The target is the IrrE N-terminal-like domain-containing protein.

Target sequence: MTIEELLDSYGVELAYFDNELWPRPGIYIDEIKVVFVNKALSDESKKKVIFHELGHIDHDSSQYERRHEEFELQANRHMIRCLLEDEFDKVEDKHEFNYLSFMKRHNLKTTTDEVMVISEYYNLLDAV

Starting antibody Fv, numbered sequentially along each chain: VH: EVTLKESGPALVKPTQTLTLTCTFSGFSLSNENAIAGWIRQPPGKALEWLANIDYDDWKLYNPSLKNRLTISKDTSKNQVVLTMTNMDPVDTATYYCARFRQGAAPVWGQGTMVTVSS VL: DIQMTQSPSSLSASVGDRVTITCLASEDISEILAWYQQKPGKAPKLLIYAADRLESGVPSRFSGSGSGTDYTLTISSLQPEDFATYYCQQSRLGRVTFGGGTKVEIK

Modelled complex:
């Protein structure tokens, strides 16, 4: 699913802010249905932030402080799935996919990232 | 269809350098999903991974052999090359090249038997 | 460097027996583990990937399980064609280590 398709499906607007105002990558604010993205980020980093913040769409913001790690892991998994779906649209044979190359292209470095990439890759492959 | 063909000497003398070439057909090593590498198996013994190389020349080596191994590729010839220095009779093995895939079985070459003896 | 300790090194069993082979990793490999079957003179054949996912065309009597450092291949009812050597393989972050192998002999 592309960024535009995902934004449209949830009725979410995209806006940008200056790094000087807030030195964070971005935030989703459910009350106004807007994802804010730091405009100083590279185009690739902006894409990752948008997919991550949209991963919070179903999270109860009142619980965020208590469930912070859980919610951030879920948002990262959503980002990874969105990135994988975007790549799957571009490959002729999905069985030829190289997850290590994918991780390098998207600057995914942790063991947690690797496990999520592999899990979401095989989930997408099974759905085909 | 993807095929892999190993080429190199069947016999090497101790201390010499082994050079093995794997030629790919039906798949380009410039493909961003390309991972190729080498695995060996001494007669009657376990499989031993040697090295991998990916499309953008990122290389990984077996740590116990890294000082003896060099992997490279020639994208224009669609070939992957393994060099192993200071060969010893214990290095006698069948050497396989392989194309690694994450969602399907690897594609293996037929293997080439390399004997190290006087 | 991740070490893979595979056991047993060999076993004998009868047709119909349940066979269990284990691999222990020296550190957490996060289920990035494969099982291979190899018959004499042939390249290894993938059976199981991602610890518990069955490769297409592999009989359902083969199953994989485990997490963290402990992994198991099970053959629920051994068949004559299952006479082979079995290997586990971890591949975290592209670095590959094979277990020492388990030779399965039919009594």
């Amino acid at each position: 699913m592309t960024i535009e398709e995902l934004l449209d499906s949830y009725g979410v607007e995209l806006a940008y802010f200056d790094n000087e105002l807030w030195p964070r990558p971005g935030i989703y604010i459910d009350e106004i249905k807007v994802v804010f993205v730091n405009k100083a980020l590279s185009d690739e980093s902006k894409k990752k932030v948008i997919f991550h913040e949209l991963g919070h769409i179903d999270h109860d913001s009142s619980q965020y402080e208590r469930r912070h790690e859980e919610f951030e892991l879920q948002a990262n998994r959503h980002m990874i799935r969105c990135l994988l779906e975007d790549e799957f649209d571009k490959v002729e044979d999905k069985h030829e996919f190289n997850y290590l190359s994918f991780m390098k292209r998207h600057n995914l470095k942790t063991t947690t990232d690797e496990v999520m990439v592999i899990s979401e890759y095989y989930n997408l492959l099974d759905a085909v | 269809e993807v095929t892999l063909k190993e080429s190199g000497p069947a016999l090497v003398k101790p201390t010499q350098t082994l050079t093995l070439t794997c030629t790919f057909s039906g798949f380009s090593l410039s493909n961003e999903n390309a991972i190729a590498g080498w695995i060996r198996q001494p007669p009657g013994k376990a499989l031993e991974w040697l090295a991998n190389i990916d499309y953008d020349d990122w290389k990984l080596y077996n740590p116990s052999l890294k000082n003896r191994l060099t992997i490279s590729k020639d994208t224009s010839k669609n070939q992957v090359v393994l060099t192993m220095t200071n060969m010893d009779p214990v290095d006698t093995a069948t050497y396989y090249c392989a194309r690694f895939r994450q969602g399907a079985a690897p594609v293996w070459g037929q293997g080439t038997m390399v004997t190290v003896s006087s | 460097d991740i070490q893979m300790t595979q056991s047993p090194s060999s076993l004998s069993a009868s047709v119909g027996d349940r066979v269990t082979i284990t691999c222990l990793a020296s550190e957490d490999i996060s289920e990035i583990l494969a099982w291979y079957q190899q018959k004499p003179g042939k390249a290894p054949k993938l059976l199981i990937y991602a610890a518990d996912r069955l490769e297409s065309g592999v009989p359902s009597r083969f199953s994989g399980s485990g997490s963290g450092t402990d992994y198991t291949l099970t053959i629920s009812s051994l068949q004559p064609e299952d006479f082979a050597t079995y290997y586990c393989q971890q591949s975290r972050l592209g670095r590959v280590t094979f277990g020492g192998g388990t030779k399965v002999e039919i009594k």

Every structure and binding effect here is a computed prediction, and nothing has been measured.

## Trial 1: CDR-H1

We begin with heavy N33D and I35G, a pair the calculation disfavors. In the starting design, heavy Asn33 rests against target Glu96, Phe97 and Asn98 and hydrogen-bonds to the Asn98 backbone, while heavy Ile35 also touches Asn98. The variant has no reliable pose, so we can only suspect charge repulsion and lost packing. The starting design remains the current lead.

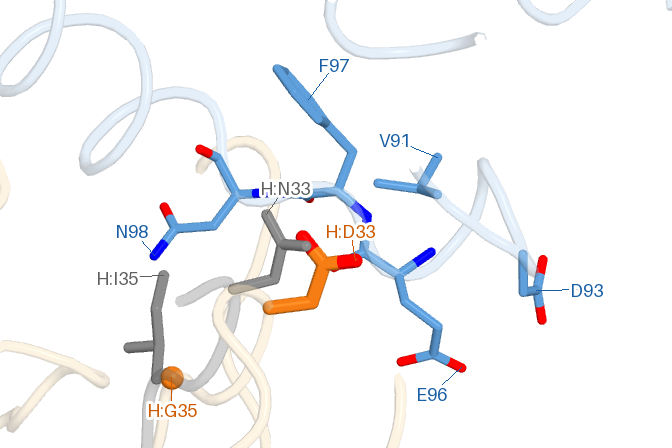
Heavy N33D and I35G overlaid on the earlier pose near target Glu96, Phe97 and Asn98, with old side chains gray, new ones orange and target residues blue. Only one of the repeated predictions is pictured each time, with dashes for its possible hydrogen bonds; the text counts only contacts that most of the models share.

## Trial 2: Two asparagines

Heavy R101N and Q102N are expected to enhance affinity, and both carry forward. Heavy 101 trades a salt bridge with target Glu96 for a hydrogen bond to the His95 backbone. Heavy 102 gives up a bond to target Tyr122 but gains bonds to Tyr121 and the Phe97 and Tyr99 backbone. The shorter amide may fit this backbone better, although neither mutation is tested alone.

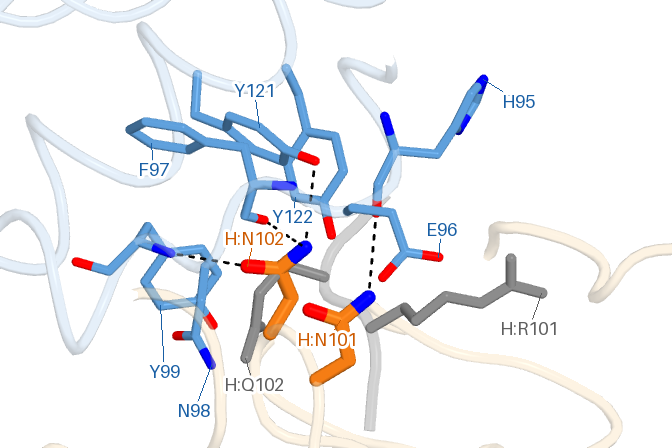
Heavy R101N and Q102N beside target His95 through Tyr99, Tyr121 and Tyr122.

## Trial 3: Heavy 99 and 102

The calculation strongly disfavors heavy R99N with N102V. This removes both the charge that pairs with target Glu96 and the amide that bonds to the target backbone. Either loss could matter, but no dependable pose emerges, and we keep the current lead.

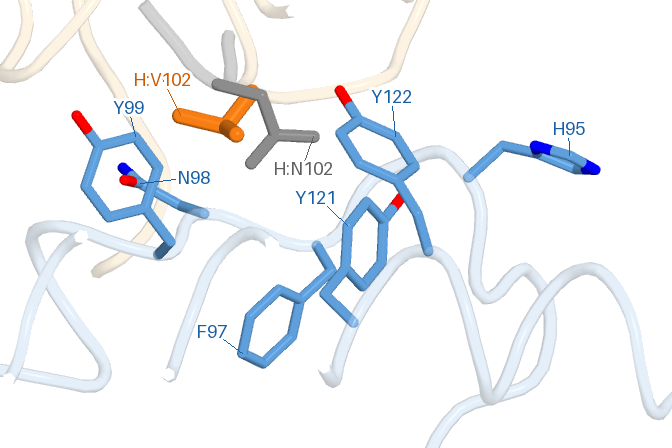
Heavy N102V near target Phe97, Asn98, Tyr99 and Tyr121.

## Trial 4: Proline to lysine

Heavy P106K is favored by the calculation and joins the current lead. The proline has no stable target contact, and the lysine only grazes target His95. Nearby, heavy Asn101 gains a hydrogen bond to the target Glu96 backbone, while heavy Asn102 loses one to target Tyr99. Altered loop shape or added positive charge might explain the benefit.

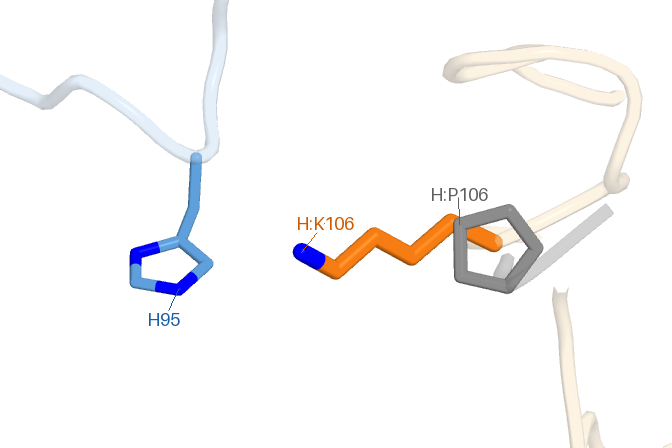
Heavy P106K beside target His95.

## Trial 5: Heavy 35 and 99

With heavy I35R and R99S, affinity is expected to fall sharply, so neither stays. In the current lead, heavy Ile35 lies against target Asn98 and Leu100, and heavy Arg99 pairs with target Glu96. The variant cannot be placed confidently; crowding and a lost salt bridge are plausible causes.

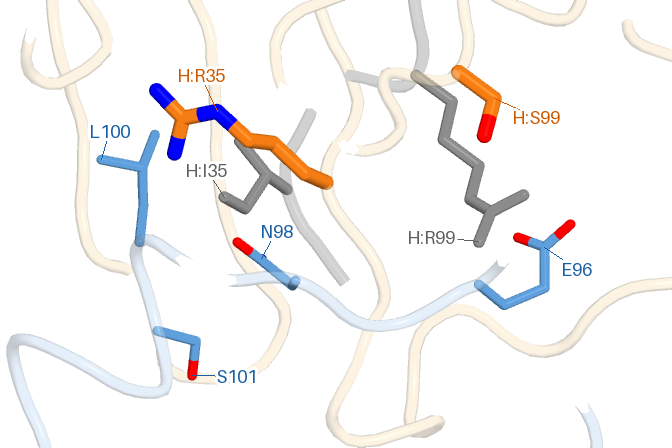
Heavy I35R and R99S near target Glu96, Asn98 and Leu100.

## Trial 6: Two isoleucines

Next come heavy E32I and N101I, which the calculation favors, and both carry forward. Heavy Glu32 sits near the like-charged target Glu87 and bonds through its backbone to target Arg105; isoleucine instead leans on Arg105. Heavy 101 exchanges its hydrogen bond for glancing contacts. Elsewhere, heavy Asp54 gains a bond to target Ser101, and heavy Trp58 meets target Leu100, so the benefit may be partly indirect.

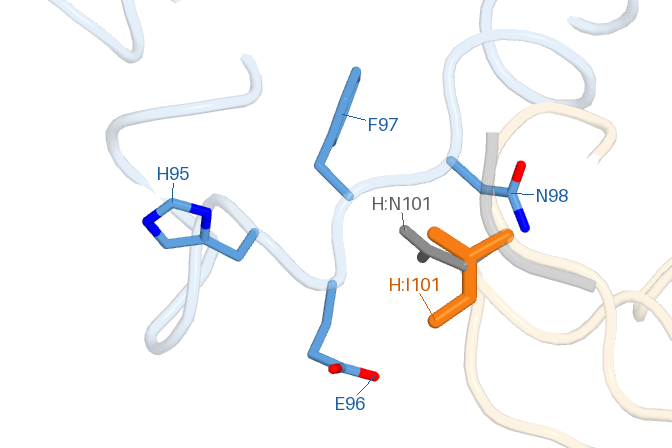
Heavy N101I alongside target His95 through Asn98.

## Trial 7: Arginine to tyrosine

Heavy R99Y leaves predicted affinity about the same, and the current lead stands. Tyrosine only brushes target Glu96 and Asn98. Glu96 loses its salt bridges to heavy Arg99 and to heavy Lys106, which also reaches it in the current lead. Those charge pairs appear dispensable here.

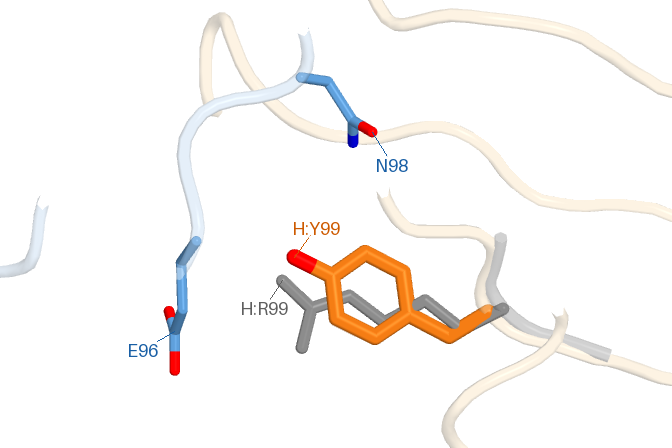
Heavy R99Y near target Glu96 and Asn98.

## Trial 8: Alanine to arginine

Heavy A34R is expected to reduce affinity and is set aside. Where alanine has no lasting contact, arginine forms a salt bridge with target Glu96. However, heavy Asp54 and Tyr55 lose contacts with target Ser101, and heavy Asn102 loses packing against target Asn98. The new bridge seems to cost more than it brings.

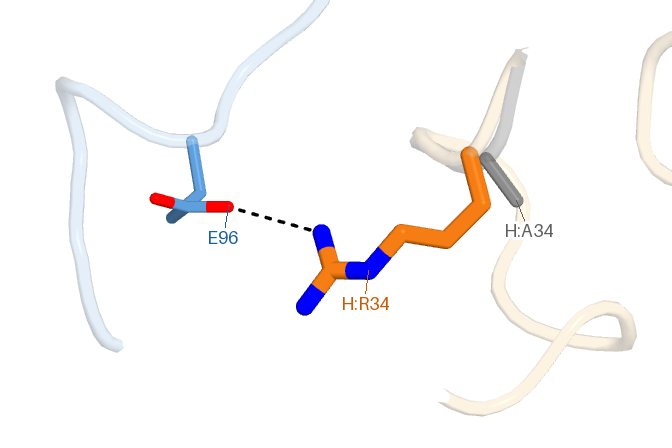
Heavy A34R beside target Glu96.

## Trial 9: Two charge changes

Combining heavy K106E with light R53S is strongly disfavored by the calculation. In the current lead, which we retain, heavy Lys106 pairs with target Glu96, while light Arg53 touches target Tyr122 and pairs with Asp126. No trustworthy pose results, but removing both positive charges and adding an acid probably suits these acidic partners poorly.

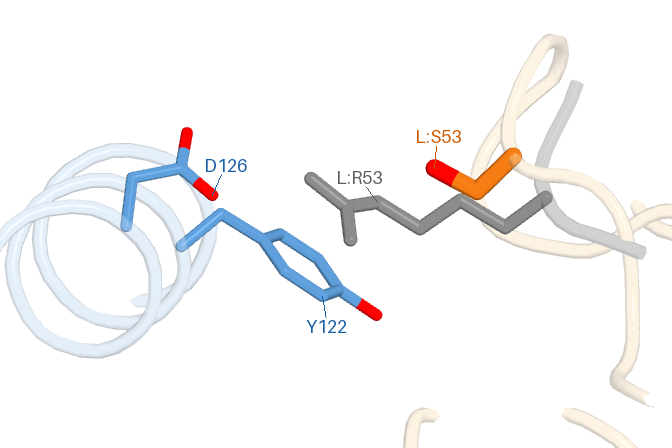
Light R53S near target Tyr122 and Asp126.

## Trial 10: Light 50 and 94

Light A50E and G94F are expected to reduce affinity greatly, and both are dropped. Light 50 now touches target Ile118 as well as Tyr122, and light 94 presses against target Leu100, which glycine merely skims. Yet heavy Asn102 loses contacts with target Phe97 and Asn98, and heavy Lys106 loses its salt bridge. The added bulk may displace the heavy chain.

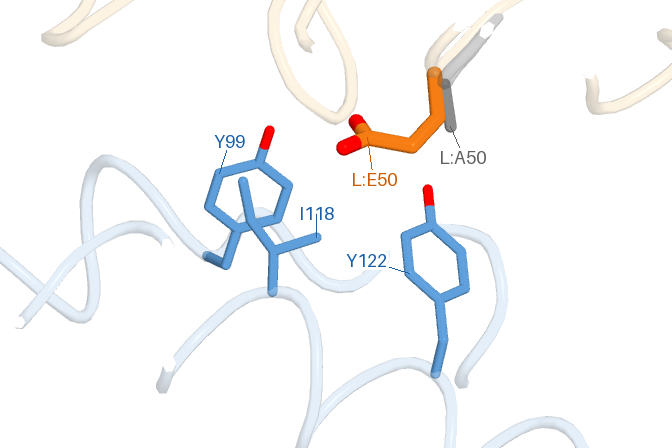
Light A50E among target Tyr99, Ile118 and Tyr122.

## Trial 11: Heavy 32 and light 49

The calculation is essentially indifferent to heavy I32M with light Y49S, so the current lead holds. Methionine preserves packing against target Arg105 and adds a backbone hydrogen bond, while serine abandons the tyrosine's contact with target Tyr122. The effects may be small, or they may cancel.

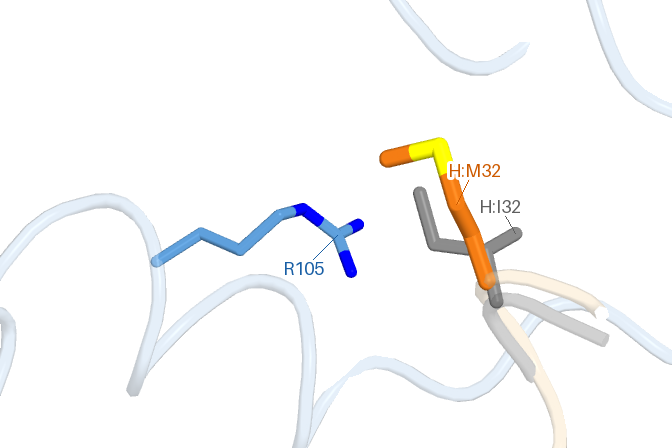
Heavy I32M beside target Arg105.

## Trial 12: Glycine to tyrosine

On its own, light G94Y is strongly disfavored by the calculation, and glycine stays. Tyrosine turns a faint contact into packing against target Leu100 and Met103. Meanwhile, heavy Trp58 loses target Leu100, and heavy Asp54 and Tyr55 lose target Ser101. As in trial 10, a ring here may interfere with how the heavy chain sits.

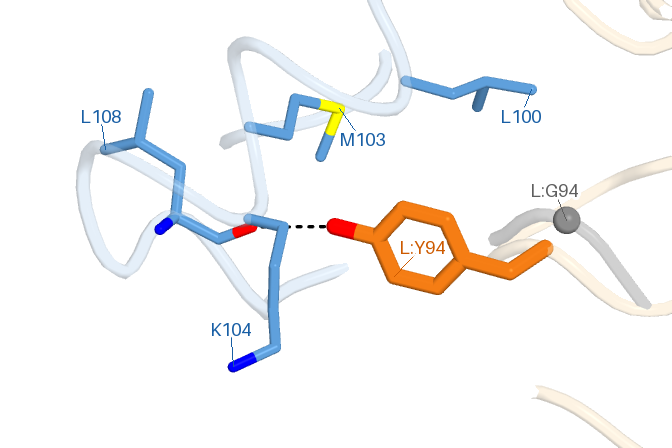
Light G94Y near target Leu100, Met103 and Lys104.

## Trial 13: Heavy 32 and 101

We expect reduced affinity from heavy I32Q with I101R, and keep both isoleucines. Glutamine retains contact with target Arg105 and bonds to Glu87. Arginine replaces glancing contacts with a salt bridge to target Glu96 and a bond to the His95 backbone. But heavy Phe100 and Asn102 lose contacts with target Asn98, which may outweigh those gains.

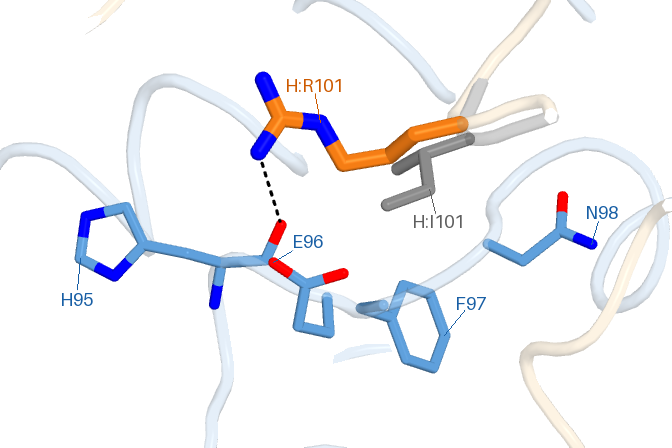
Heavy I101R alongside target His95 through Asn98.

## Trial 14: Heavy 58 and 101

Heavy W58D and I101Q make little difference to predicted affinity and are not adopted. Heavy 58 loses target Leu100 but still touches Lys104, which gains a salt bridge from heavy Asp56. Glutamine, unlike isoleucine, bonds to the backbone of target His95 and Phe97. New polar contacts may offset the losses.

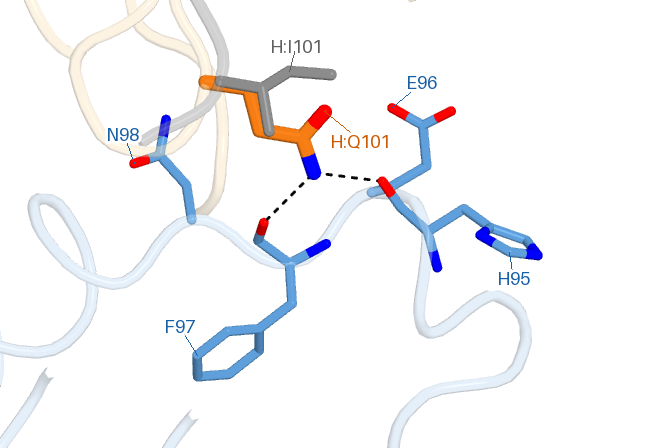
Heavy I101Q alongside target His95 through Asn98.

## Trial 15: Heavy 32 and light 93

The calculation disfavors heavy I32E with light L93F, leaving the current lead in place. Glutamate still touches target Arg105 and adds a backbone bond. Phenylalanine keeps leucine's contacts with target Thr111 and Glu114 and reaches Met103 and Thr110, while light Arg92 loses packing against Thr111. These contacts do not clearly explain the result.

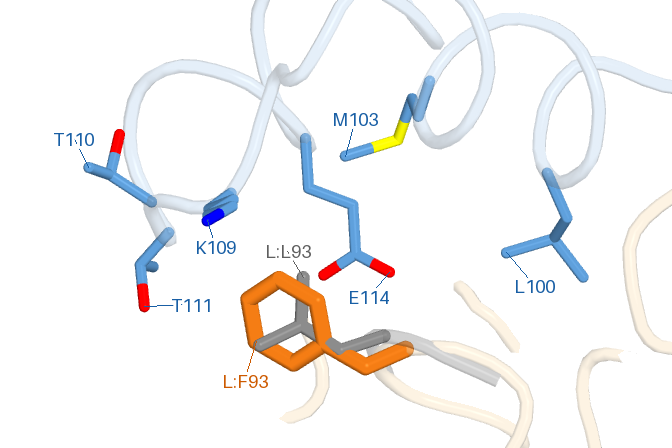
Light L93F among target Met103, Thr110, Thr111 and Glu114.

## Trial 16: Isoleucine to aspartate

With heavy I32D, expected affinity is roughly unchanged, and isoleucine stays. Packing against target Arg105 gives way to a backbone hydrogen bond. An acid is therefore tolerated here, which cautions us against explaining trials 6 and 15 by charge alone.

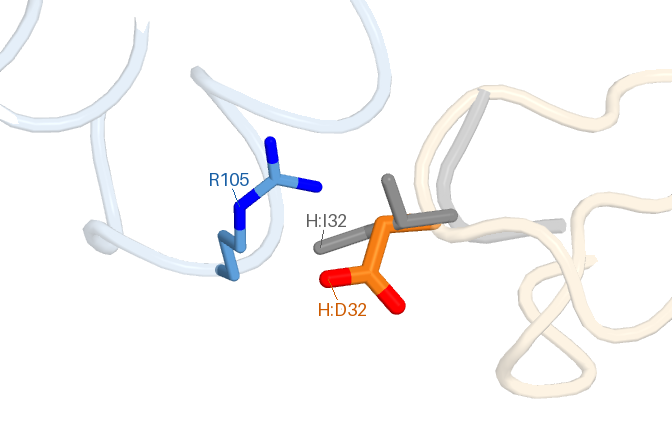
Heavy I32D beside target Arg105.

## Trial 17: Alanine to proline

Heavy A104P is neither clearly favored nor disfavored by the calculation, so the current lead remains. Neither residue makes a steady target contact. Heavy Ile101 gains packing against target Glu96 and heavy Asn102 gains a bond to target Tyr99, perhaps balancing the lost heavy Lys106 salt bridge.

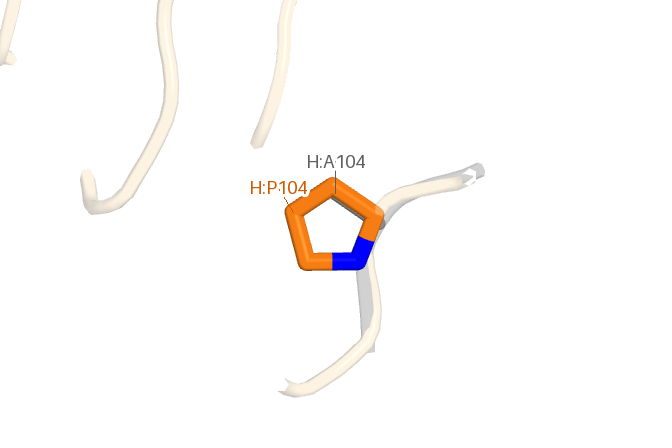
Heavy A104P, with no target residue close enough to be drawn.

## What the predictions favor

The best design overall comes from trial 6: VH: EVTLKESGPALVKPTQTLTLTCTFSGFSLSNINAIAGWIRQPPGKALEWLANIDYDDWKLYNPSLKNRLTISKDTSKNQVVLTMTNMDPVDTATYYCARFINGAAKVWGQGTMVTVSS VL: DIQMTQSPSSLSASVGDRVTITCLASEDISEILAWYQQKPGKAPKLLIYAADRLESGVPSRFSGSGSGTDYTLTISSLQPEDFATYYCQQSRLGRVTFGGGTKVEIK

It carries heavy E32I, R101I, Q102N and P106K relative to the start. The calculation strongly favors it over that design, with moderate confidence in the modelled interface.

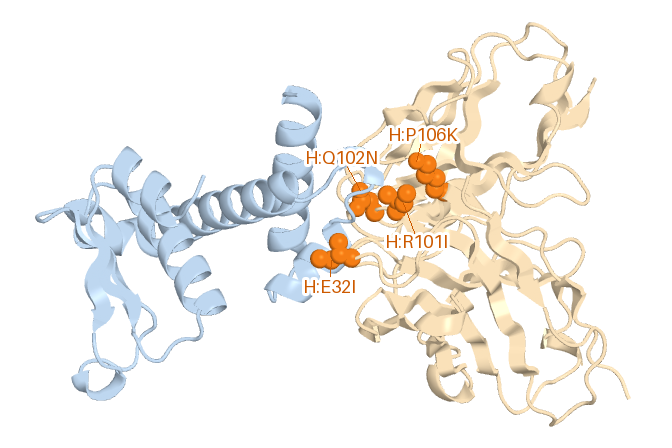
The final complex, with the target pale blue, the binder pale orange and side chains that differ from the start as orange spheres.

The predictions favor a binder that closely follows target Glu96 through Ser101. That means small amides at heavy 33 and 102 for backbone hydrogen bonds, hydrophobic Ile35 against target Asn98 and Leu100, and heavy Asp54 and Tyr55 at target Ser101. These preferences are inferred from paired mutations and contact patterns. Lysine over proline at heavy 106 is supported on its own.

On the light chain, the favored design keeps hydrophobic Ile32 and Leu93 against the target helix around Glu114, small Ala50 at target Tyr122, and positive Arg53 beside target Asp126. Heavy 32 accepts varied chemistry, and heavy 99 tolerates tyrosine, although both pairs that shrink it fare poorly.

The predictions argue against aromatic bulk at light 94 and, less directly, new acids near target Glu96. They also disfavor extra salt bridges that come at the expense of contacts with target Asn98 and Ser101.